Tuning a nanobody against an Actinoplanes flavin reductase

The target is a flavin reductase from Actinoplanes, or possibly one domain of it: MTDPLAAGAAHQPDPATYACLACTLPWPCTPARDYLVASTPDRVQLAMRMWDELEKVAGLDGQHPADLFDRFLRWMR

The starting nanobody is: EVQLLESGGGEVQPGGSLRLSCAASGFTLSSVVMHWYRQAPGKQREWVSTITKKGLIFYAESVKGRFTISRDNAKNTLYLQMSSLRAEDTAVYYCARYSSSNYDSLVWGQGTLVTVKP

The predicted pose of the binder on its target:
């Protein structure tokens, strides 16, 4: 049986595009989200980390702030 | 030593306005992502607004259009301008800093109380 933490660990962002290296969807993809929740028990801590990740993507391209919030934060609420 | 000190809370009528301040010491405000949270009696802390290092600004849906986050880098102070206040905005308001560098990651201020009277 595959450990869910091990399965999600392969889903890491491409530093240039922030697409998932394993599945090519925008990171965090569903397996990455499961991994993040499992590996970060404190919900506030995880949210704070997601704000840092959002900032990395905002620096890569002129994306709209509402889209960034949906991608990095809304899925945790 | 990193410290955050909120001020500007008080009592106000519905529809009124208040400006909260968060004075930061021990770090440069623009070098980290800064947040406002609030906690109403008997509830968990609720995210209100965020300003990123690059100056991107985000609001919770419940405050969008009524609250404005800003910072004054010369004074190293974060602000929350609140307008069109409602009873449900009654809470203790906290500013928070998060840094992904070690240790210290998350720092809260002591909070400032906002009471919107019915």
């Amino acid at each position: 049986m595959t450990d869910p933490l091990a399965a999600g660990a392969a889903h890491q962002p491409d530093p240039a595009t922030y697409a998932c290296l394993a599945c090519t969807l925008p990171w965090p993809c569903t397996p990455a989200r499961d991994y993040l929740v499992a590996s970060t028990p404190d919900r506030v801590q995880l949210a704070m980390r997601m704000w840092d990740e959002l900032e990395k993507v905002a620096g890569l391209d002129g994306q709209h702030p509402a889209d960034l919030f949906d991608r990095f934060l809304r899925w945790m609420r | 030593e990193v410290q955050l000190l909120e001020s500007g809370g008080g009592e106000v009528q519905p529809g009124g306005s208040l400006r909260l301040s968060c004075a930061a010491s021990g770090f440069t405000l623009s070098s980290v992502v800064m947040h406002w949270y609030r906690q109403a009696p008997g509830k968990q802390r609720e995210w209100v607004s965020t300003i990123t290092k690059k100056g991107l600004i985000f609001y919770a849906e419940s405050v969008k259009g009524r609250f404005t986050i800003s910072r004054d880098n010369a004074k190293n102070t974060l602000y929350l301008q609140m307008s069109s206040l409602r009873a449900e905005d009654t809470a203790v308001y906290y500013c928070a800093r998060y840094s992904s560098s070690n240790y210290d990651s998350l720092v809260w201020g002591q909070g400032t109380l906002v009471t919107v009277k019915p």

The site is helical, with a hydrophobic stretch (target V44, M48, W51, L54, P65 and F69) beside the charged R49, D52 and E55. The binder's CDR2 loop lies against target W51 and E55, while CDR3 covers M48 and D52. Residues are numbered sequentially along each chain, not by an antibody scheme.

All structures and binding outcomes here are computed, and none is measured. Each candidate is compared with its parent, the best design up to that point.

1. What is modeled first is L56->N with F58->Y, and the pair appears to impair binding. Both sit in CDR2. The tyrosine keeps phenylalanine's packing against target W51, L54, P65 and F69, while N56 loses only a glancing contact with target L68. Added polarity may be unwelcome here, but the contacts explain little. The parent stays.

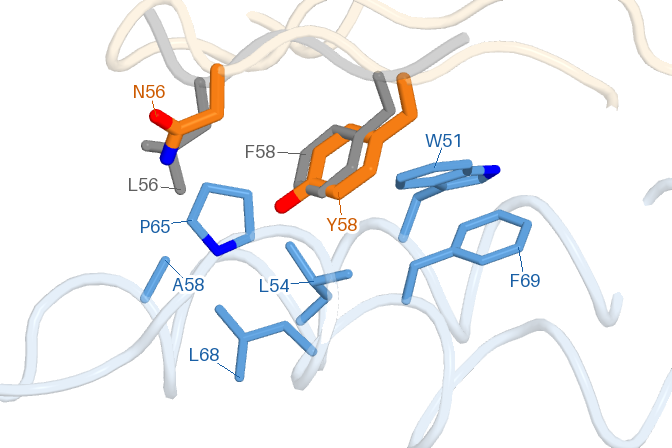
F58->Y and L56->N, with old side chains gray, new ones orange, and target residues including W51, L68 and F69 blue. Dashes in these pictures mark polar contacts in a single prediction; the text goes by what most predictions agree on, which may be fewer bonds.

2. The binder is modified through T52->I and D104->Y, and its predicted affinity rises. In CDR2, isoleucine trades threonine's hydrogen bond to target E55 for packing against L54 and E55, which plausibly suits the edge of a hydrophobic patch. Position 104 in CDR3 makes no steady contact before or after, though it could still contribute. Both substitutions carry forward.

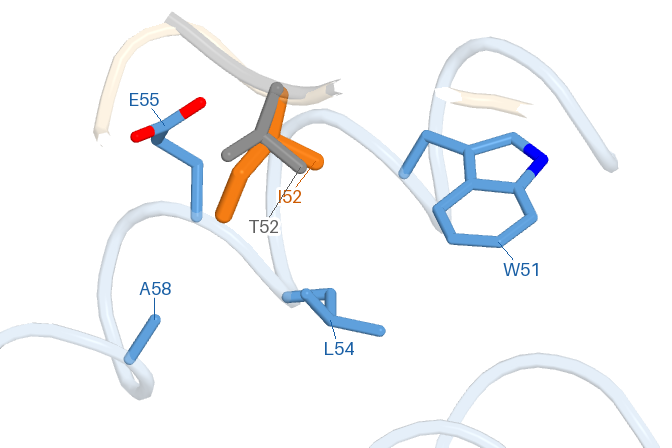
T52->I beside target W51, L54, E55 and A58.

3. Following F58->Y and Y98->P, the complex shows about the same predicted binding. Y58 adds a hydrogen bond to the backbone of target P65, while proline gives up Y98's contacts with target M48, R49 and D52. The pose shifts, bringing binder Y104 onto target Q45 and M48, so gains may offset losses. Neither substitution is kept.

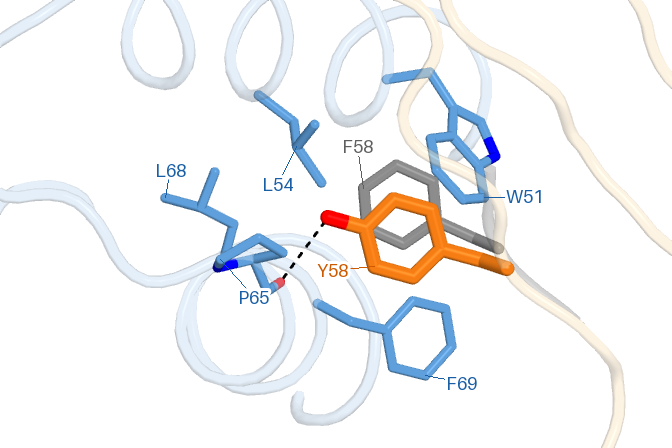
F58->Y among target W51, L54, P65 and F69.

4. This candidate models I52->T, K53->R and F58->Y, which together appear to weaken binding. R53 gains salt bridges to target D52 and E55. However, positions 52 and 58 both stop packing against target L54, and binder K54 comes away from target A58 and G59. The lost packing may outweigh the new charge pairing, and the parent stands.

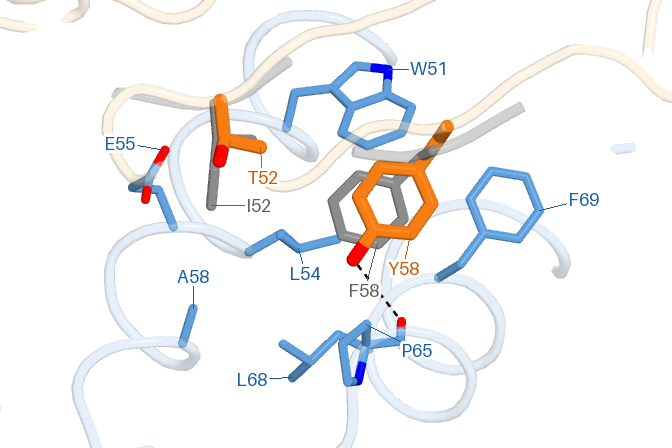
F58->Y and I52->T with target L54, E55, P65 and F69.

5. With K53->R, S105->E and A in place of L106 (L106->A), predicted affinity rises sharply. Arginine's broad charged group bridges target D52 and E55, which lysine did not. In CDR3, E105 only grazes target Q45 and the small A106 largely withdraws from M48. Binder Y104 now packs there, while Y103 hydrogen bonds to target Q45 and R49. Trimming position 106 may let the loop settle, though no substitution can take sole credit. This becomes the parent.

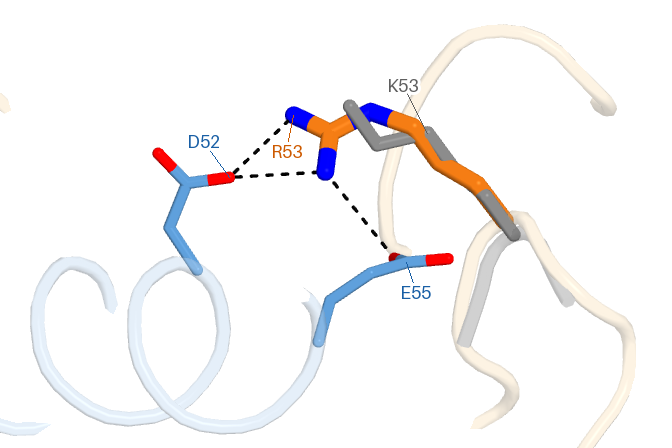
K53->R facing target D52 and E55.

6. After I52->M and Y104->H, the modeled complex binds far less well. Methionine packs against target W51 in place of L54. Histidine makes a backbone hydrogen bond to target Q45 but loses what the parent's tyrosine provides: packing across M48, R49 and D52, and a hydrogen bond to D52. Binder R53 also loses its bridge to that aspartate, suggesting that the two loops support each other.

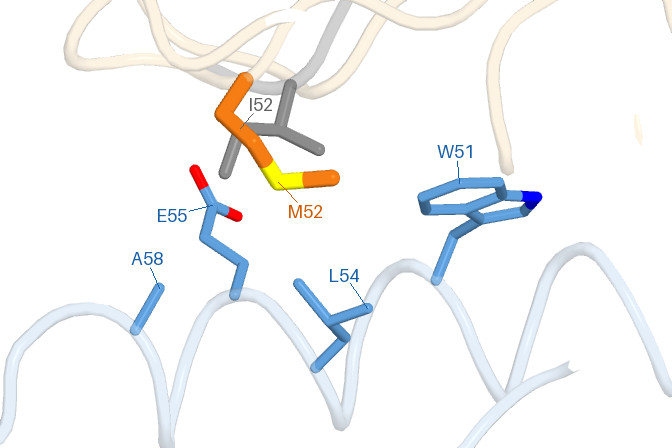
I52->M near target W51, L54 and E55.

7. Modeled next are T50->S, I52->E and Y104->V, and they appear to impair binding severely. The parent's residues pack against target W51, L54 and M48, among others, but this candidate cannot be placed reliably, so its contacts are unknown. Repulsion between the new glutamate and target E55 is one possible cause.

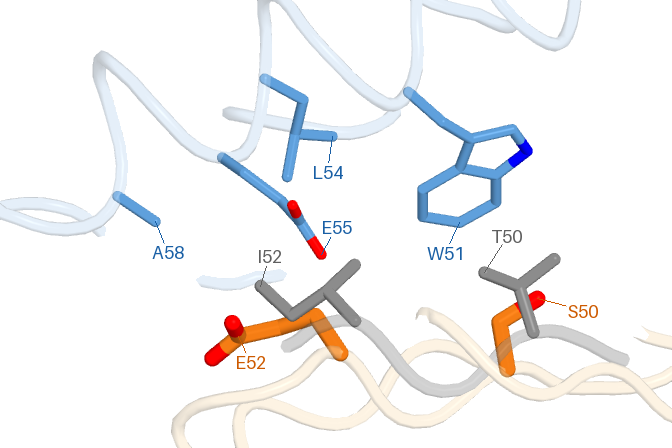
I52->E and T50->S with target W51, L54 and E55.

8. CDR3 is altered through Y98->T and E105->D, and expected affinity falls. Threonine still reaches target M48 but no longer D52. D105 gains a hydrogen bond to target Q45, while binder Y103 loses its own to R49. The new bond seemingly fails to cover the losses, and the parent is retained.

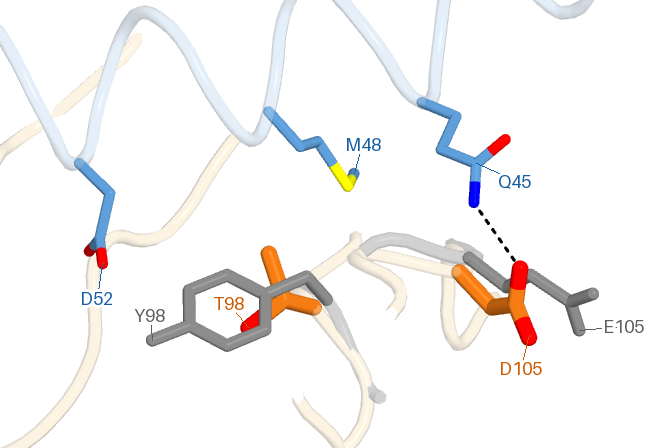
Y98->T and E105->D alongside target Q45, M48 and D52.

9. Following F58->V, Y103->W and E105->W, predicted binding is much poorer. Valine keeps target W51 but cannot span L54, P65 and F69 as the ring did. W103 loses the hydrogen bonds to target Q45 and R49, and W105 merely brushes Q45. With both loops losing contacts, the damage is probably shared.

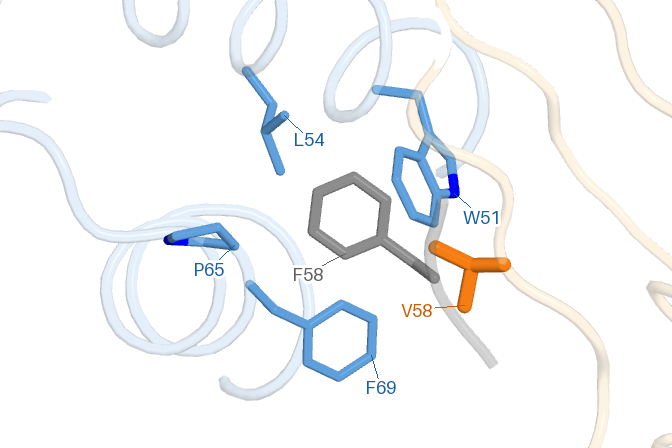
F58->V against target W51, L54, P65 and F69.

10. Here the model takes V33->I, A96->L and Y104->I, and binding appears to suffer greatly. In CDR1, I33 gains packing on target W51, while L96 stays peripheral. I104 only skims target Q45, abandoning tyrosine's contacts with M48, R49 and D52. Hydrophobicity alone seems insufficient at position 104.

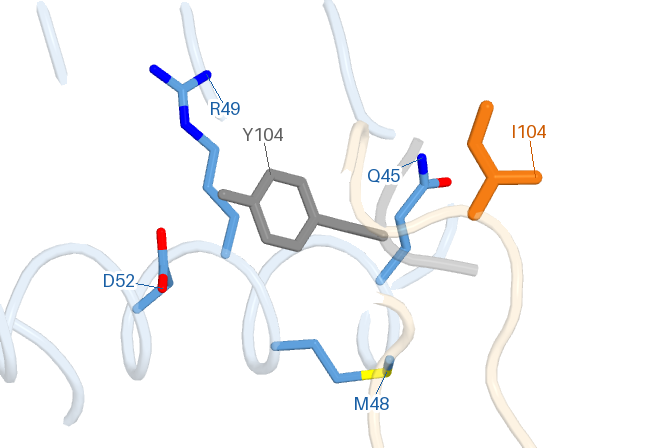
Y104->I with target Q45, M48, R49 and D52.

11. The binder receives V33->S and F58->E, and its computed affinity falls. Serine finds a hydrogen bond to target D52, but E58 retains only W51 from the ring's hydrophobic patch, where a charge is probably a poor fit. Binder R53 also loses its salt bridge to target D52. The parent is unchanged.

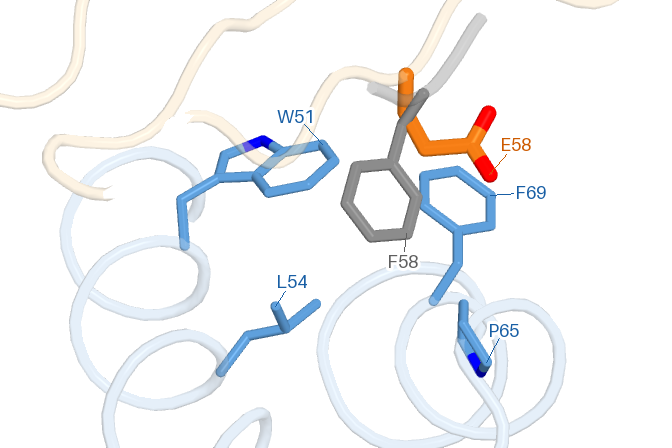
F58->E beside target W51, L54, P65 and F69.

12. After T50->W and A106->V, the complex shows greatly impaired binding in the prediction. The parent's T50 rests against target W51, and A106 lightly touches V44 and M48. No trustworthy pose emerges for the candidate, so crowding by the larger side chains is only a guess.

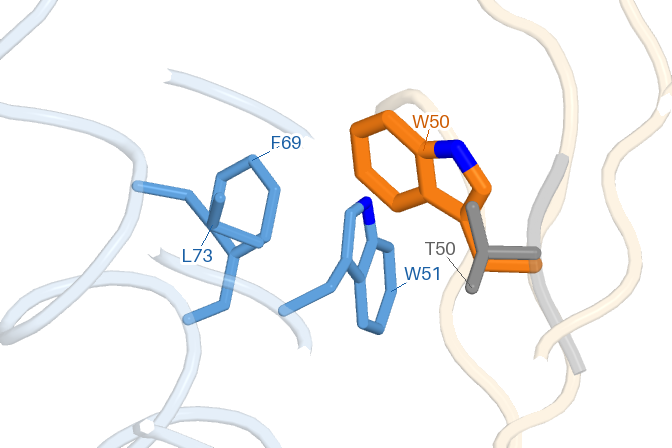
T50->W with target W51, F69 and L73.

13. What is modeled in this case is R53->K, R97->Y and E105->A, and the set appears to weaken binding sharply. Lysine keeps the backbone hydrogen bond to target E55 but forfeits the salt bridges to D52 and E55. Positions 97 and 105 hardly meet the target, yet binder Y103 loses its hydrogen bonds, so a disturbed CDR3 may also contribute.

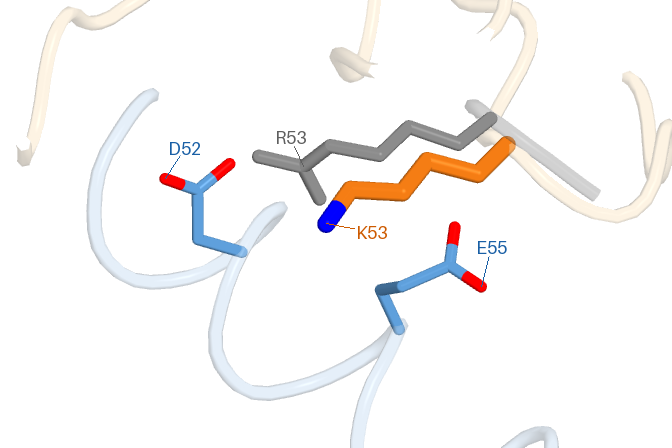
R53->K opposite target D52 and E55.

14. Through Y104->F and A106->G, the binder's predicted affinity drops steeply. Phenylalanine lacks the hydroxyl available for bonding to target D52, and its ring now only grazes Q45. That suggests the hydroxyl helps seat the ring, although glycine, still just touching target M48, could also loosen the loop.

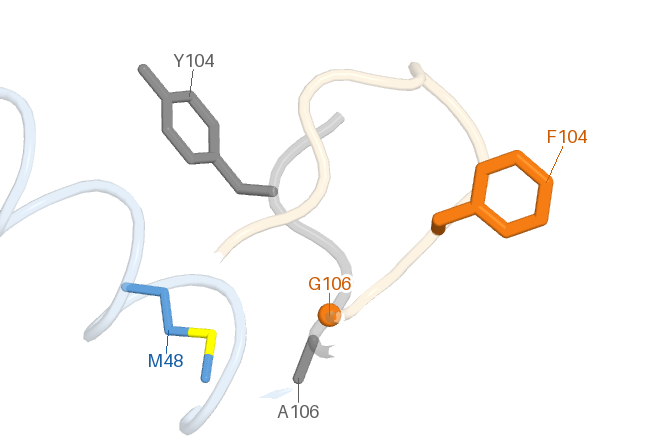
Y104->F and A106->G near target M48, with the old binder laid onto the new pose.

15. Following V33->P, I52->T and F58->Y, modeled binding is essentially unchanged. P33 remains marginal, and T52 exchanges packing on target L54 for a hydrogen bond to E55. Y58 preserves the ring's packing and bonds to the backbone of target P65. These exchanges seem tolerable together, but none is carried forward.

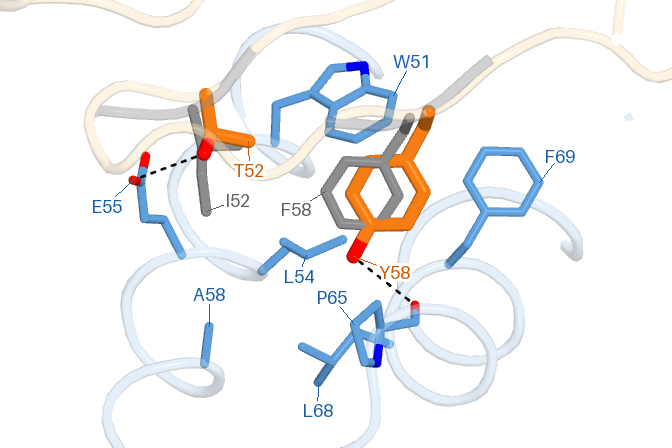
F58->Y and I52->T among target W51, L54, E55 and P65.

16. Modeling R53->Y with Y104->A gives what appears to be far weaker binding. The uncharged Y53 still lies against target E55 but cannot form salt bridges, and alanine is too short to cover target M48, R49 and D52. Both substitutions remove a partner for that aspartate, which likely contributes to the drop.

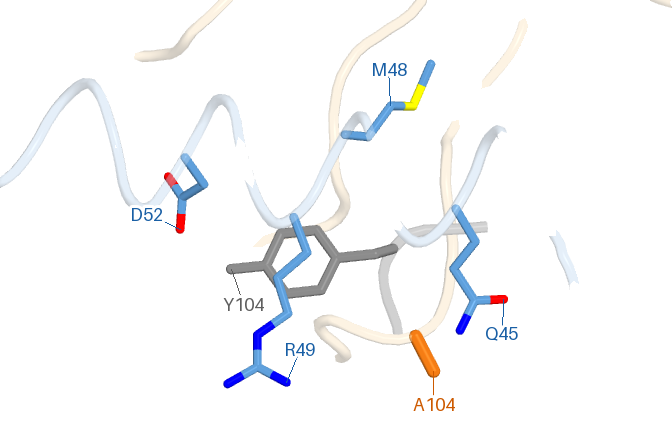
Y104->A with target Q45, M48, R49 and D52.

The best design is candidate 5, which carries T52->I, K53->R, D104->Y, S105->E and L106->A. It has a confidently modeled interface and is predicted to bind far better than the start.

Its sequence is: EVQLLESGGGEVQPGGSLRLSCAASGFTLSSVVMHWYRQAPGKQREWVSTIIRKGLIFYAESVKGRFTISRDNAKNTLYLQMSSLRAEDTAVYYCARYSSSNYYEAVWGQGTLVTVKP

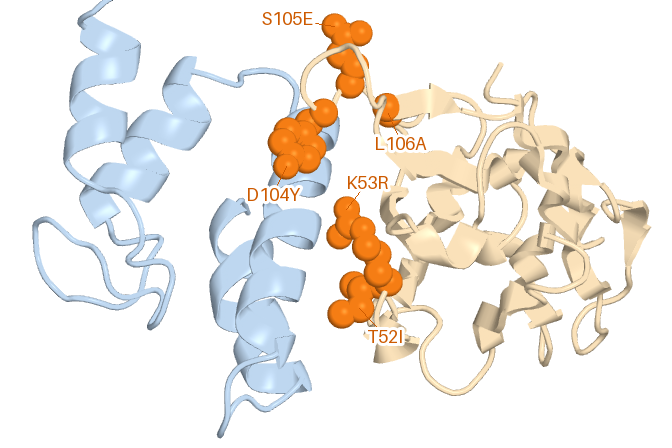
The whole final complex, with the target pale blue, the binder pale orange, and side chains that differ from the start as orange spheres.

Because substitutions always come in groups here, the preference at each position is an inference. On the target's hydrophobic stretch, the predictions favor an aromatic ring at binder position 58, with phenylalanine retained and tyrosine sometimes tolerated. Binder H35, W47 and T50 surround target W51, while Y37 and W108 cover V44. Isoleucine at binder position 52 reaches target L54, although threonine can serve in some combinations.

On the polar side, the predictions favor arginine at binder position 53 for target D52 and E55, and tyrosines at 103 and 104 to combine hydrogen bonding with packing across target Q45, M48, R49 and D52. Binder Y98 adds packing, and alanine at 106 may leave the loop room to settle. They disfavor candidates that replace Y104 or R53, put a small or charged residue at 58, or introduce an acid at 52 or a bulky ring at 50.